The target was a MarR-family DNA-binding transcriptional regulator from Eubacteriales.

Target sequence: MDQYNSPEFNSLVEISRLANTLQIVMDMEIDDITSRQWLPLMILGRCEDSPNLNQLAEKCGITRQSTKQLVDKLVEKGYVTLEKSDADKRNMLIVITKKGRNWGANNLEKNMKFVSELYSDISERDIKTFAKVQQKLINRLEHIKKELKDRDDHE

Starting binder sequence: SEEEEEEEEEKILKALFKAIIRAYFLKDKKKREKKMKALLEIAKAIRKVIKDPENREVLDSLINSAEKMLKEFEEEEKQ

Co-folded model of the target and the binder:
């Protein structure tokens, strides 16, 4: 009873609601790609070196299978290509195309305006605190995920 | 080589992309406007030396975005 009204439990519920609502609003705001396709495209645009599939999945915080599905859609649309790594011939690199970079550049103003509007009533201090809490939760979830996978592999 | 020049151009565009984002979120409204104007002038100068046609297209998109941001800043200052 009190456990279900705790700040921790309420925050967990609200994280899910926030993610769902953000996804819906972004799907209404952006053209040609979905909000799910947007994240890997933005991450690829900011990478100094083109990642492989596992690296991109890790950066996006989703499964390798989900990442492959999203990458295949982005390849189909011409936003990314798959290229062989010179260092590892079995390792396919995911390379953002100039079409992908142009989508980001052409939508940069709109994207920054959306972010500014989203945070308009939230102080810089609170944004920084929220980012720190988000990173701590992500790190903890990555740790838990690794322990659960190790448990499954052993029994 | 041509591939090395294209990669250097792409690095320059990535740096410009990041700089425009940082300028947009500067808290001092006069500083953000001045910084964005400077970045726009730099972008226009870079356009004169970018050789790859597709890299030029990306740069033109960045210039257009920066121009829209400046118009937004000027309208906010009037209100």
């Amino acid at each position: 009873m009190d456990q279900y009204n705790s700040p921790e439990f309420n925050s967990l519920v609200e994280i899910s609601r926030l993610a769902n609502t953000l996804q819906i609003v972004m799907d209404m705001e952006i053209d040609d790609i979905t909000s799910r396709q947007w994240l890997p495209l933005m991450i690829l645009g900011r990478c100094e070196d083109s990642p492989n599939l596992n690296q991109l999945a890790e950066k996006c915080g989703i499964t390798r299978q989900s990442t492959k599905q999203l990458v295949d859609k982005l390849v189909e649309k011409g936003y990314v290509t798959l290229e062989k790594s010179d260092a590892d011939k079995r390792n396919m690199l995911i390379v953002i195309t100039k079409k992908g970079r142009n989508w980001g550049a052409n939508n940069l103003e709109k994207n920054m305006k959306f972010v500014s509007e989203l945070y308009s009533d939230i102080s810089e201090r609170d944004i920084k605190t929220f980012a720190k809490v988000q990173q701590k939760l992500i790190n903890r979830l990555e740790h838990i995920k690794k322990e659960l996978k190790d448990r499954d592999d052993h029994e | 080589s041509e591939e090395e020049e294209e990669e250097e151009e792409e690095k320059i565009l990535k740096a410009l992309f990041k700089a425009i984002i940082r300028a947009y979120f500067l808290k001092d409204k006069k500083k953000r406007e001045k910084k964005m104007k400077a970045l726009l002038e730099i972008a226009k100068a870079i356009r004169k030396v970018i050789k790859d046609p597709e890299n030029r297209e990306v740069l033109d998109s960045l210039i257009n975005s920066a121009e829209k941001m400046l118009k937004e800043f000027e309208e906010e200052e009037k209100q």

All structures and binding outcomes were computed by a model, not measured.

## Variant 1

The binder changes were F to Y at position 17, K to Y at position 27 and E to K at position 57. F17 had rested on target G104, A105 and L108, K27 had salt-bridged target E124, and E57 had grazed target N102. Predicted affinity was essentially unchanged, and the parent sequence was kept. Y17 retained the same neighbours, while Y27 hydrogen-bonded to the target's E124 backbone, perhaps offsetting the lost bridge.

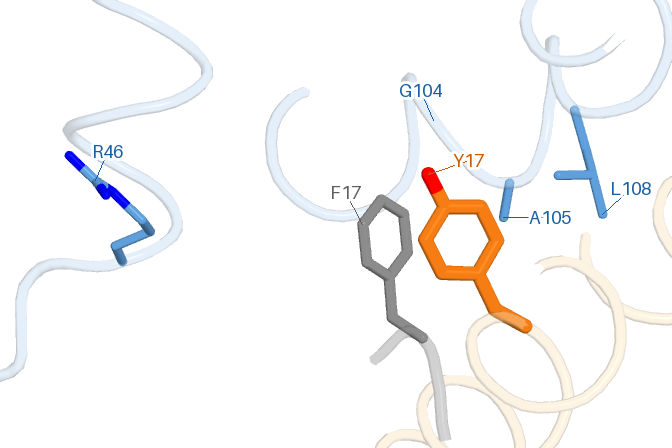
Binder F17 (old, gray) changed to Y (new, orange), beside target G104, A105 and L108 (blue). Throughout, dashed lines are the polar contacts of just the one model drawn; a bond that most other predictions lack is treated as absent in the text.

## Variant 2

This variant combined Y to W at position 24 with S to A at position 61. In the binder's first helix, Y24 had touched target M112 and S116; in its third, S61 had hydrogen-bonded to target N102. The variant was expected to be a stronger binder and became the parent sequence. W24 gained contact with target K113 and hydrogen bonds to S116 and the M112 backbone, while A61 lost its bond but stayed against target A105 and N106. The larger ring and helix-favoring alanine may both have helped.

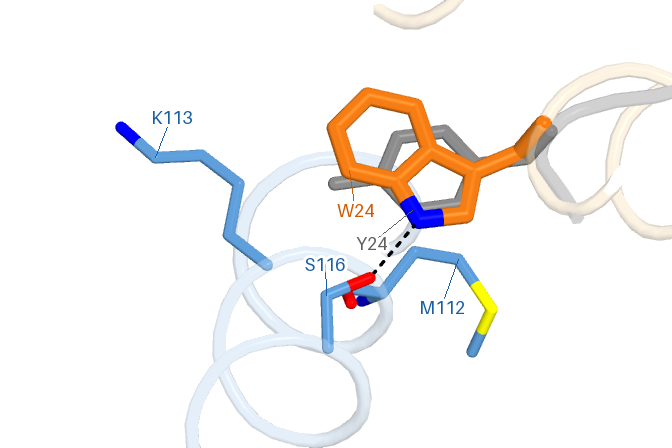
Y to W at position 24, with target M112, K113 and S116.

## Variant 3

The changes were K to R at position 14, M to K at position 36 and S to H at position 65. Binder K14 and S65 had hydrogen-bonded to the target backbone at C47 and A105, respectively; M36 had no stable target contact. By the model, this variant was much less likely to bind. It could not be placed reliably, leaving the cause unclear.

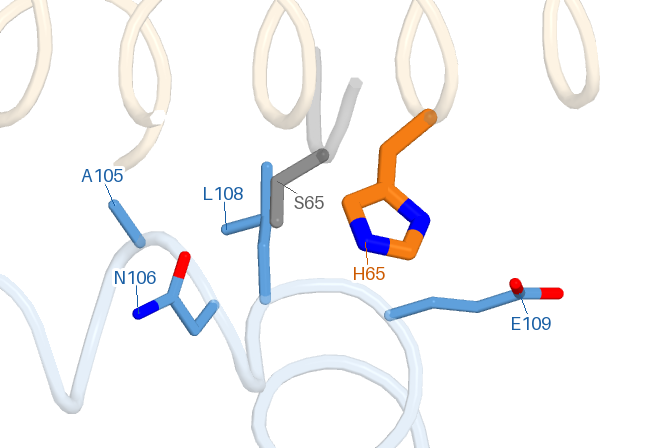
S to H at position 65, with target A105, N106, L108 and E109.

## Variant 4

V to A at position 58 accompanied S to H at position 65. V58 had leaned on target R101 and N102, two helical turns from serine's backbone bond. Predicted affinity was far lower. A58 no longer reached target R101, and H65 bonded to the target backbone at N106 instead of A105. Lost packing and a bulkier side chain probably unsettled the fit.

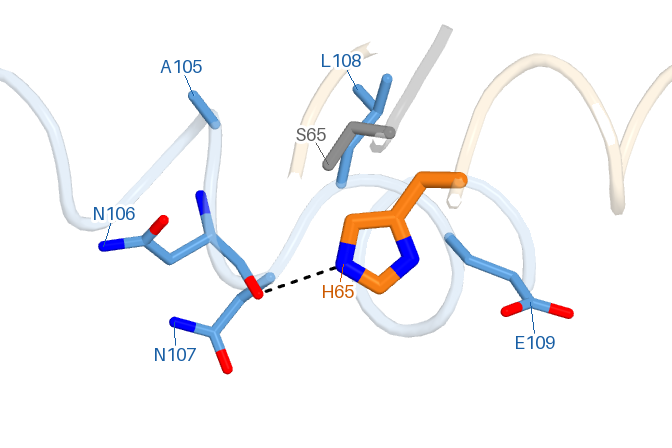
S to H at position 65, beside target A105 through E109.

## Variant 5

Here the changes were K to R at position 14, K to E at position 18 and S to H at position 65. K14 and S65 had bonded to the target backbone, and K18 had brushed target R46. A much weaker binder was expected. Both bonds disappeared, and binder A61 left target A105 and N106, suggesting that histidine wedged the helices apart.

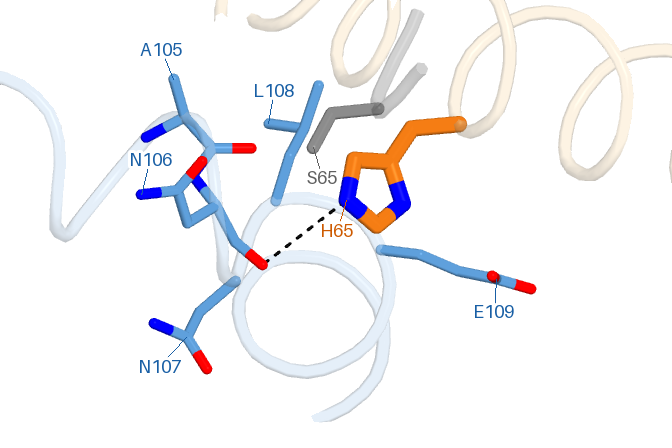
Histidine replacing binder S65, near target A105 through E109.

## Variant 6

This variant carried V to A at position 58, S to H at position 65 and E to V at position 72. The old residues had lined the target helix from R101 to K113, with which binder E72 formed a salt bridge. The model rated binding far less likely. No dependable complex emerged, possibly because several supports along one helix were disturbed together.

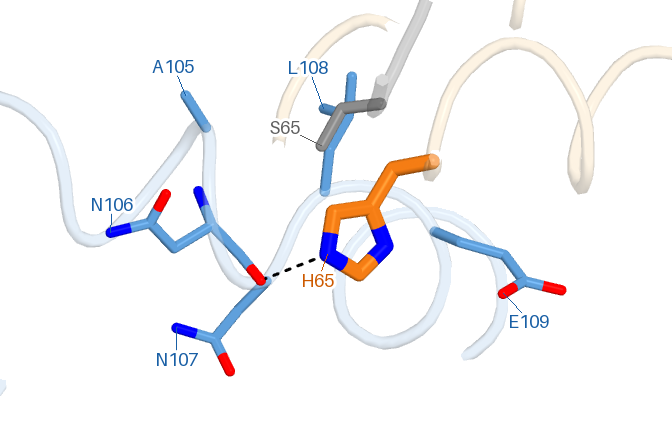
S to H at position 65, facing target A105 through E109.

## Variant 7

The changes were F to H at position 17, W to Y at position 24 and S to I at position 65. F17 had covered target G104 and L108, W24 had engaged target M112, K113 and S116, and S65 had bonded to target A105. Predicted affinity fell sharply. The binding geometry was uncertain, but Y24 had been tolerated in the starting design, casting more suspicion on the other changes.

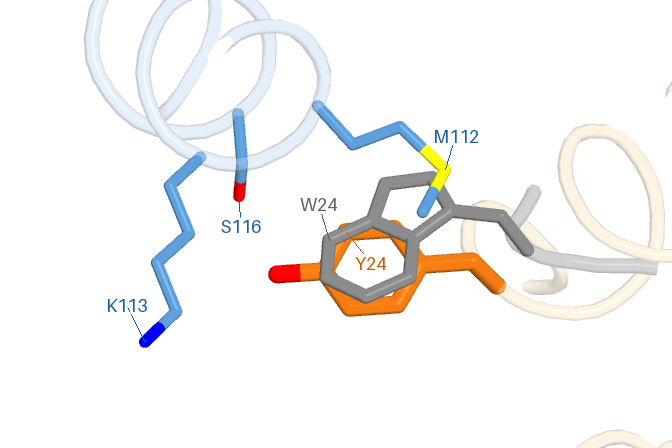
W to Y at position 24, with target M112, K113 and S116.

## Variant 8

F to M at position 17 came with K to M at position 27 and K to R at position 68. The old residues had met target G104 and L108, E124, and E109, respectively. Predicted affinity was lower. M17 and R68 kept those partners, but neutral M27 scarcely reached target E124, so an uncompensated salt bridge loss was a plausible cause.

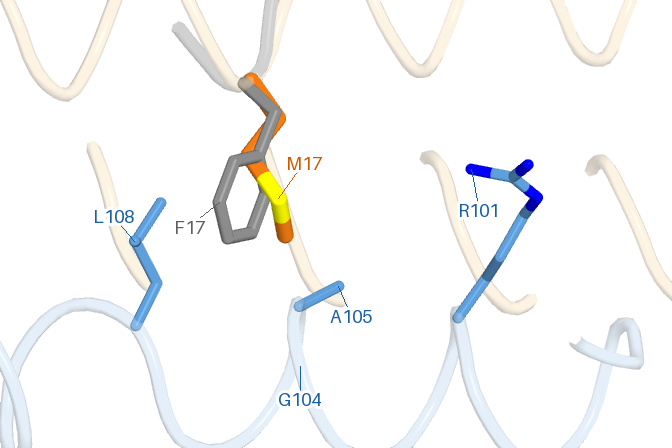
F to M at position 17, with target G104, A105 and L108.

## Variant 9

The changes were E to Y at position 10, K to F at position 18 and D to G at position 52. Binder E10 and the loop residue D52 had salt-bridged target K98, while K18 had skimmed target R46. This was expected to be a much weaker binder. Y10 lay against target R101 and F18 against target R46, but aromatic packing apparently could not replace the charge pairing.

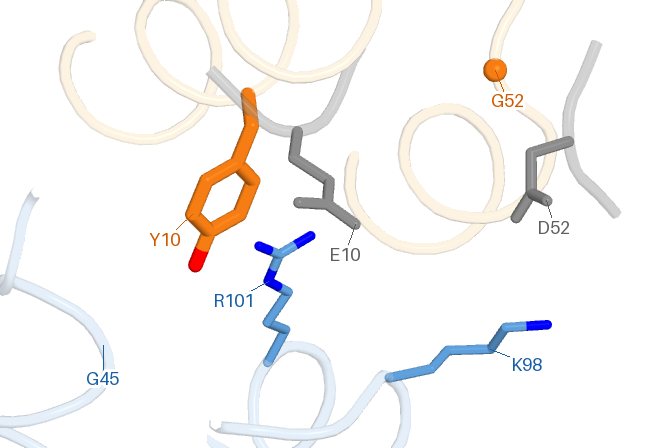
E to Y at position 10 and D to G at position 52, with target K98 and R101.

## Variant 10

D to F at position 52 was paired with V to M at position 58. D52 had bridged to target K98, and V58 had touched target R101 and N102. Binding was much less likely, by the model. F52 found no steady partner and M58 shifted to target A105, suggesting that neither larger side chain filled its predecessor's role.

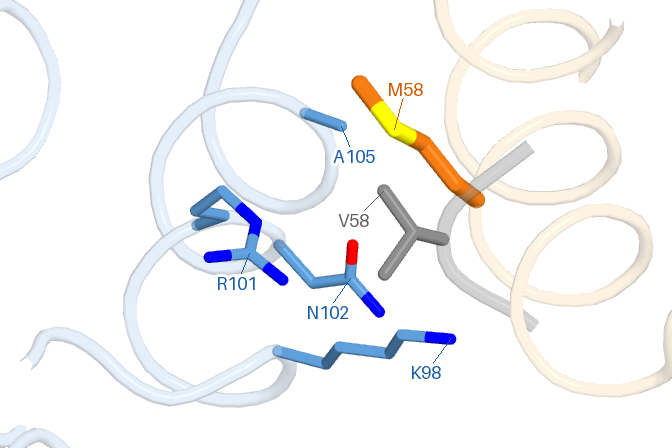
V to M at position 58, with target R101, N102 and A105.

## Variant 11

This variant combined F to Y at position 25, E to M at position 57 and K to H at position 68. F25 had contacted target M112 and V115, E57 had grazed target N102, and K68 had met target E109. Predicted affinity was much lower. Although H68 hydrogen-bonded to target E109, Y25 lost target V115, and binder K14 and W24 lost their bonds to the target backbone. The added hydroxyl may have suited the nonpolar patch poorly.

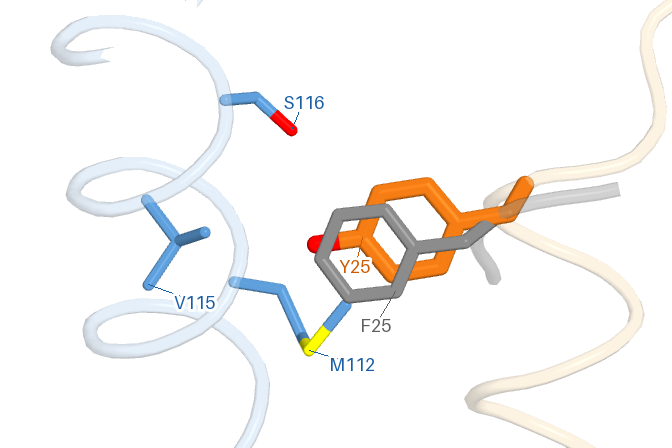
F to Y at position 25, with target M112, V115 and S116.

## Variant 12

The changes were V to D at position 58, S to Y at position 65 and E to Q at position 72. These positions had engaged target R101 and N102, A105, and K113, respectively. The model predicted a far weaker binder. It found no convincing arrangement; tyrosine was perhaps too large for serine's place.

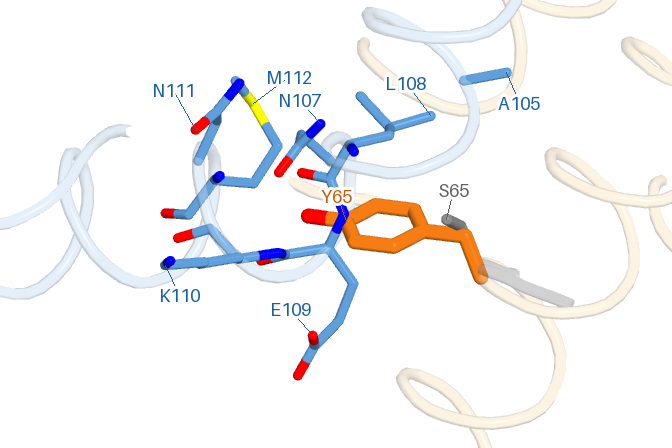
S to Y at position 65, overlaid on the parent's pose beside target A105, L108, E109 and M112.

## Variant 13

E to N at position 57 accompanied S to N at position 65. E57 had brushed target N102, and S65 had bonded to target A105. By the model, the variant was less likely to bind. N65 nevertheless hydrogen-bonded to the target backbone at A105, N106 and E109, so the contacts did not explain the decline.

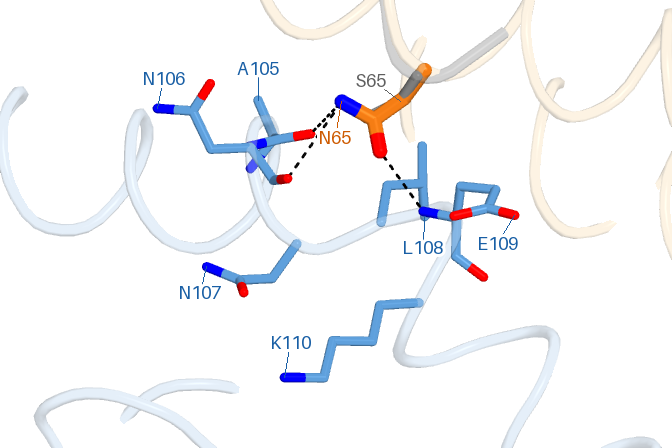
S to N at position 65, with target A105 through K110.

## Variant 14

The changes were E to L at position 10 and K to P at position 68. E10 had paired with target K98, and K68 had rested on target E109. Predicted affinity dropped steeply. No reliable pose was obtained; leucine removed a complementary charge, and proline probably disrupted the third helix.

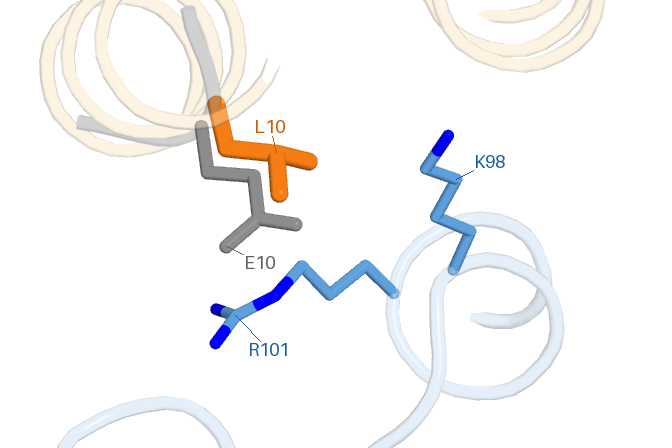
E to L at position 10, with target K98 and R101.

## Variant 15

This variant carried N to Y at position 55, V to A at position 58 and M to T at position 69. N55 had touched target K98, V58 target R101 and N102, and M69 target L108, E109 and M112. It was expected to bind much more weakly. Y55 kept its partner, but A58 lost target R101 and T69 only grazed target E109, pointing to lost packing from the shorter side chains.

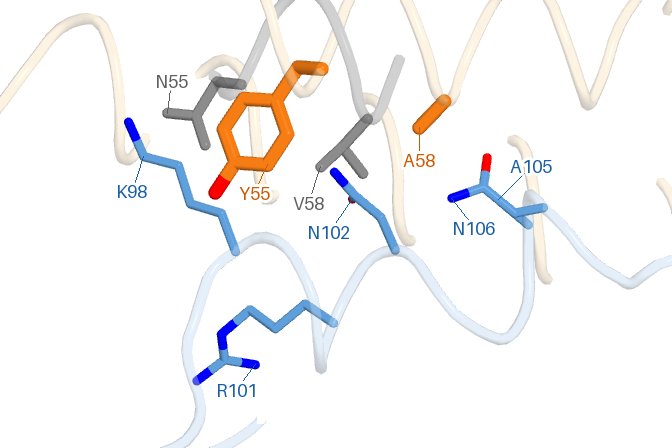
V to A at position 58 and N to Y at position 55, with target K98, R101 and N102.

## Variant 16

The changes were W to L at position 24, K to E at position 27 and M to F at position 69. W24 and M69 had both contacted target M112, and K27 had paired with target E124. Modelled binding became far less likely. The pose was unresolved, but leucine's side chain could not hydrogen-bond, and E27 may have repelled target E124.

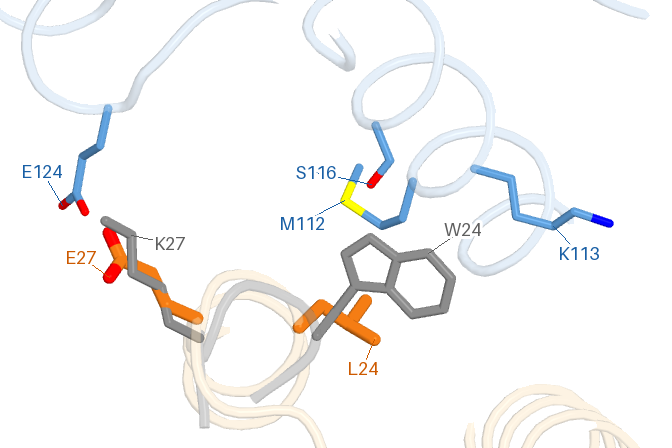
W to L at position 24 and K to E at position 27, overlaid on the parent's pose near target M112, S116 and E124.

## Variant 17

F to E at position 17 came with N to Y at position 55 and E to Q at position 57. F17 had touched target G104 and L108, N55 target K98, and E57, faintly, target N102. Predicted affinity was much higher, and this variant became the parent sequence. E17 retained only target L108, while Y55 and Q57 kept their partners. Binder E10 moved its salt bridge from target K98 to R101, against which binder K14 now also lay. Extra negative charge near that arginine may have helped, but the contacts explained little and no change was isolated.

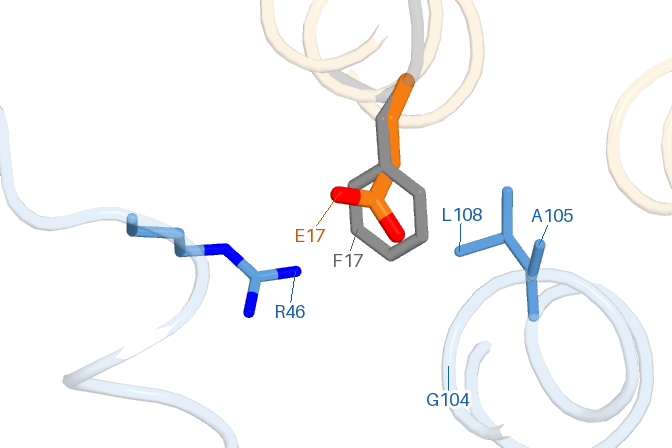
F to E at position 17, with target R46, G104, A105 and L108.

## What the predictions favored

The best design was variant 17, which also carried W24 and A61 from variant 2 and had far higher predicted affinity than the start.

Final binder sequence: SEEEEEEEEEKILKALEKAIIRAWFLKDKKKREKKMKALLEIAKAIRKVIKDPEYRQVLDALINSAEKMLKEFEEEEKQ

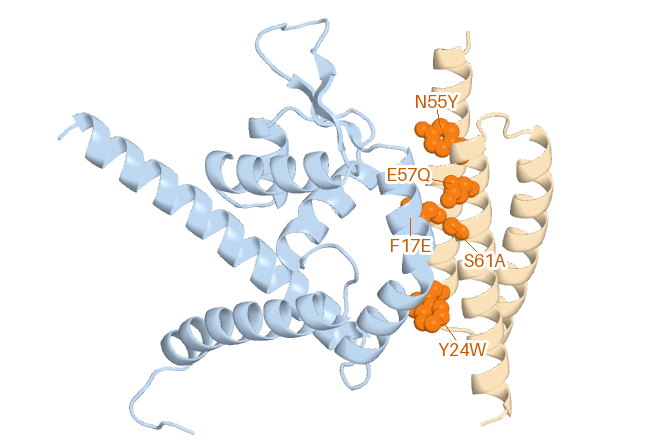
The final complex, with the target pale blue, the binder pale orange and side chains differing from the start as orange spheres.

The predictions favored hydrophobic binder residues I20, I21, F25 and M69 over target L108, M112 and V115, with W24 adding a large ring capable of hydrogen bonding. Binder V58 and the small A61 and S65 fitted along target R101 to N106. Complementary charges surrounded this core: binder E6, E10 and D52 faced target K98 and R101, binder E72 faced target K113, and binder K27 faced target E124. Position 17 did not need an aromatic ring.

Although changes were always tested in combination, the predictions argued against enlarging binder S65, replacing V58 or M69, removing the acids at positions 10 and 52, or placing proline in the third helix.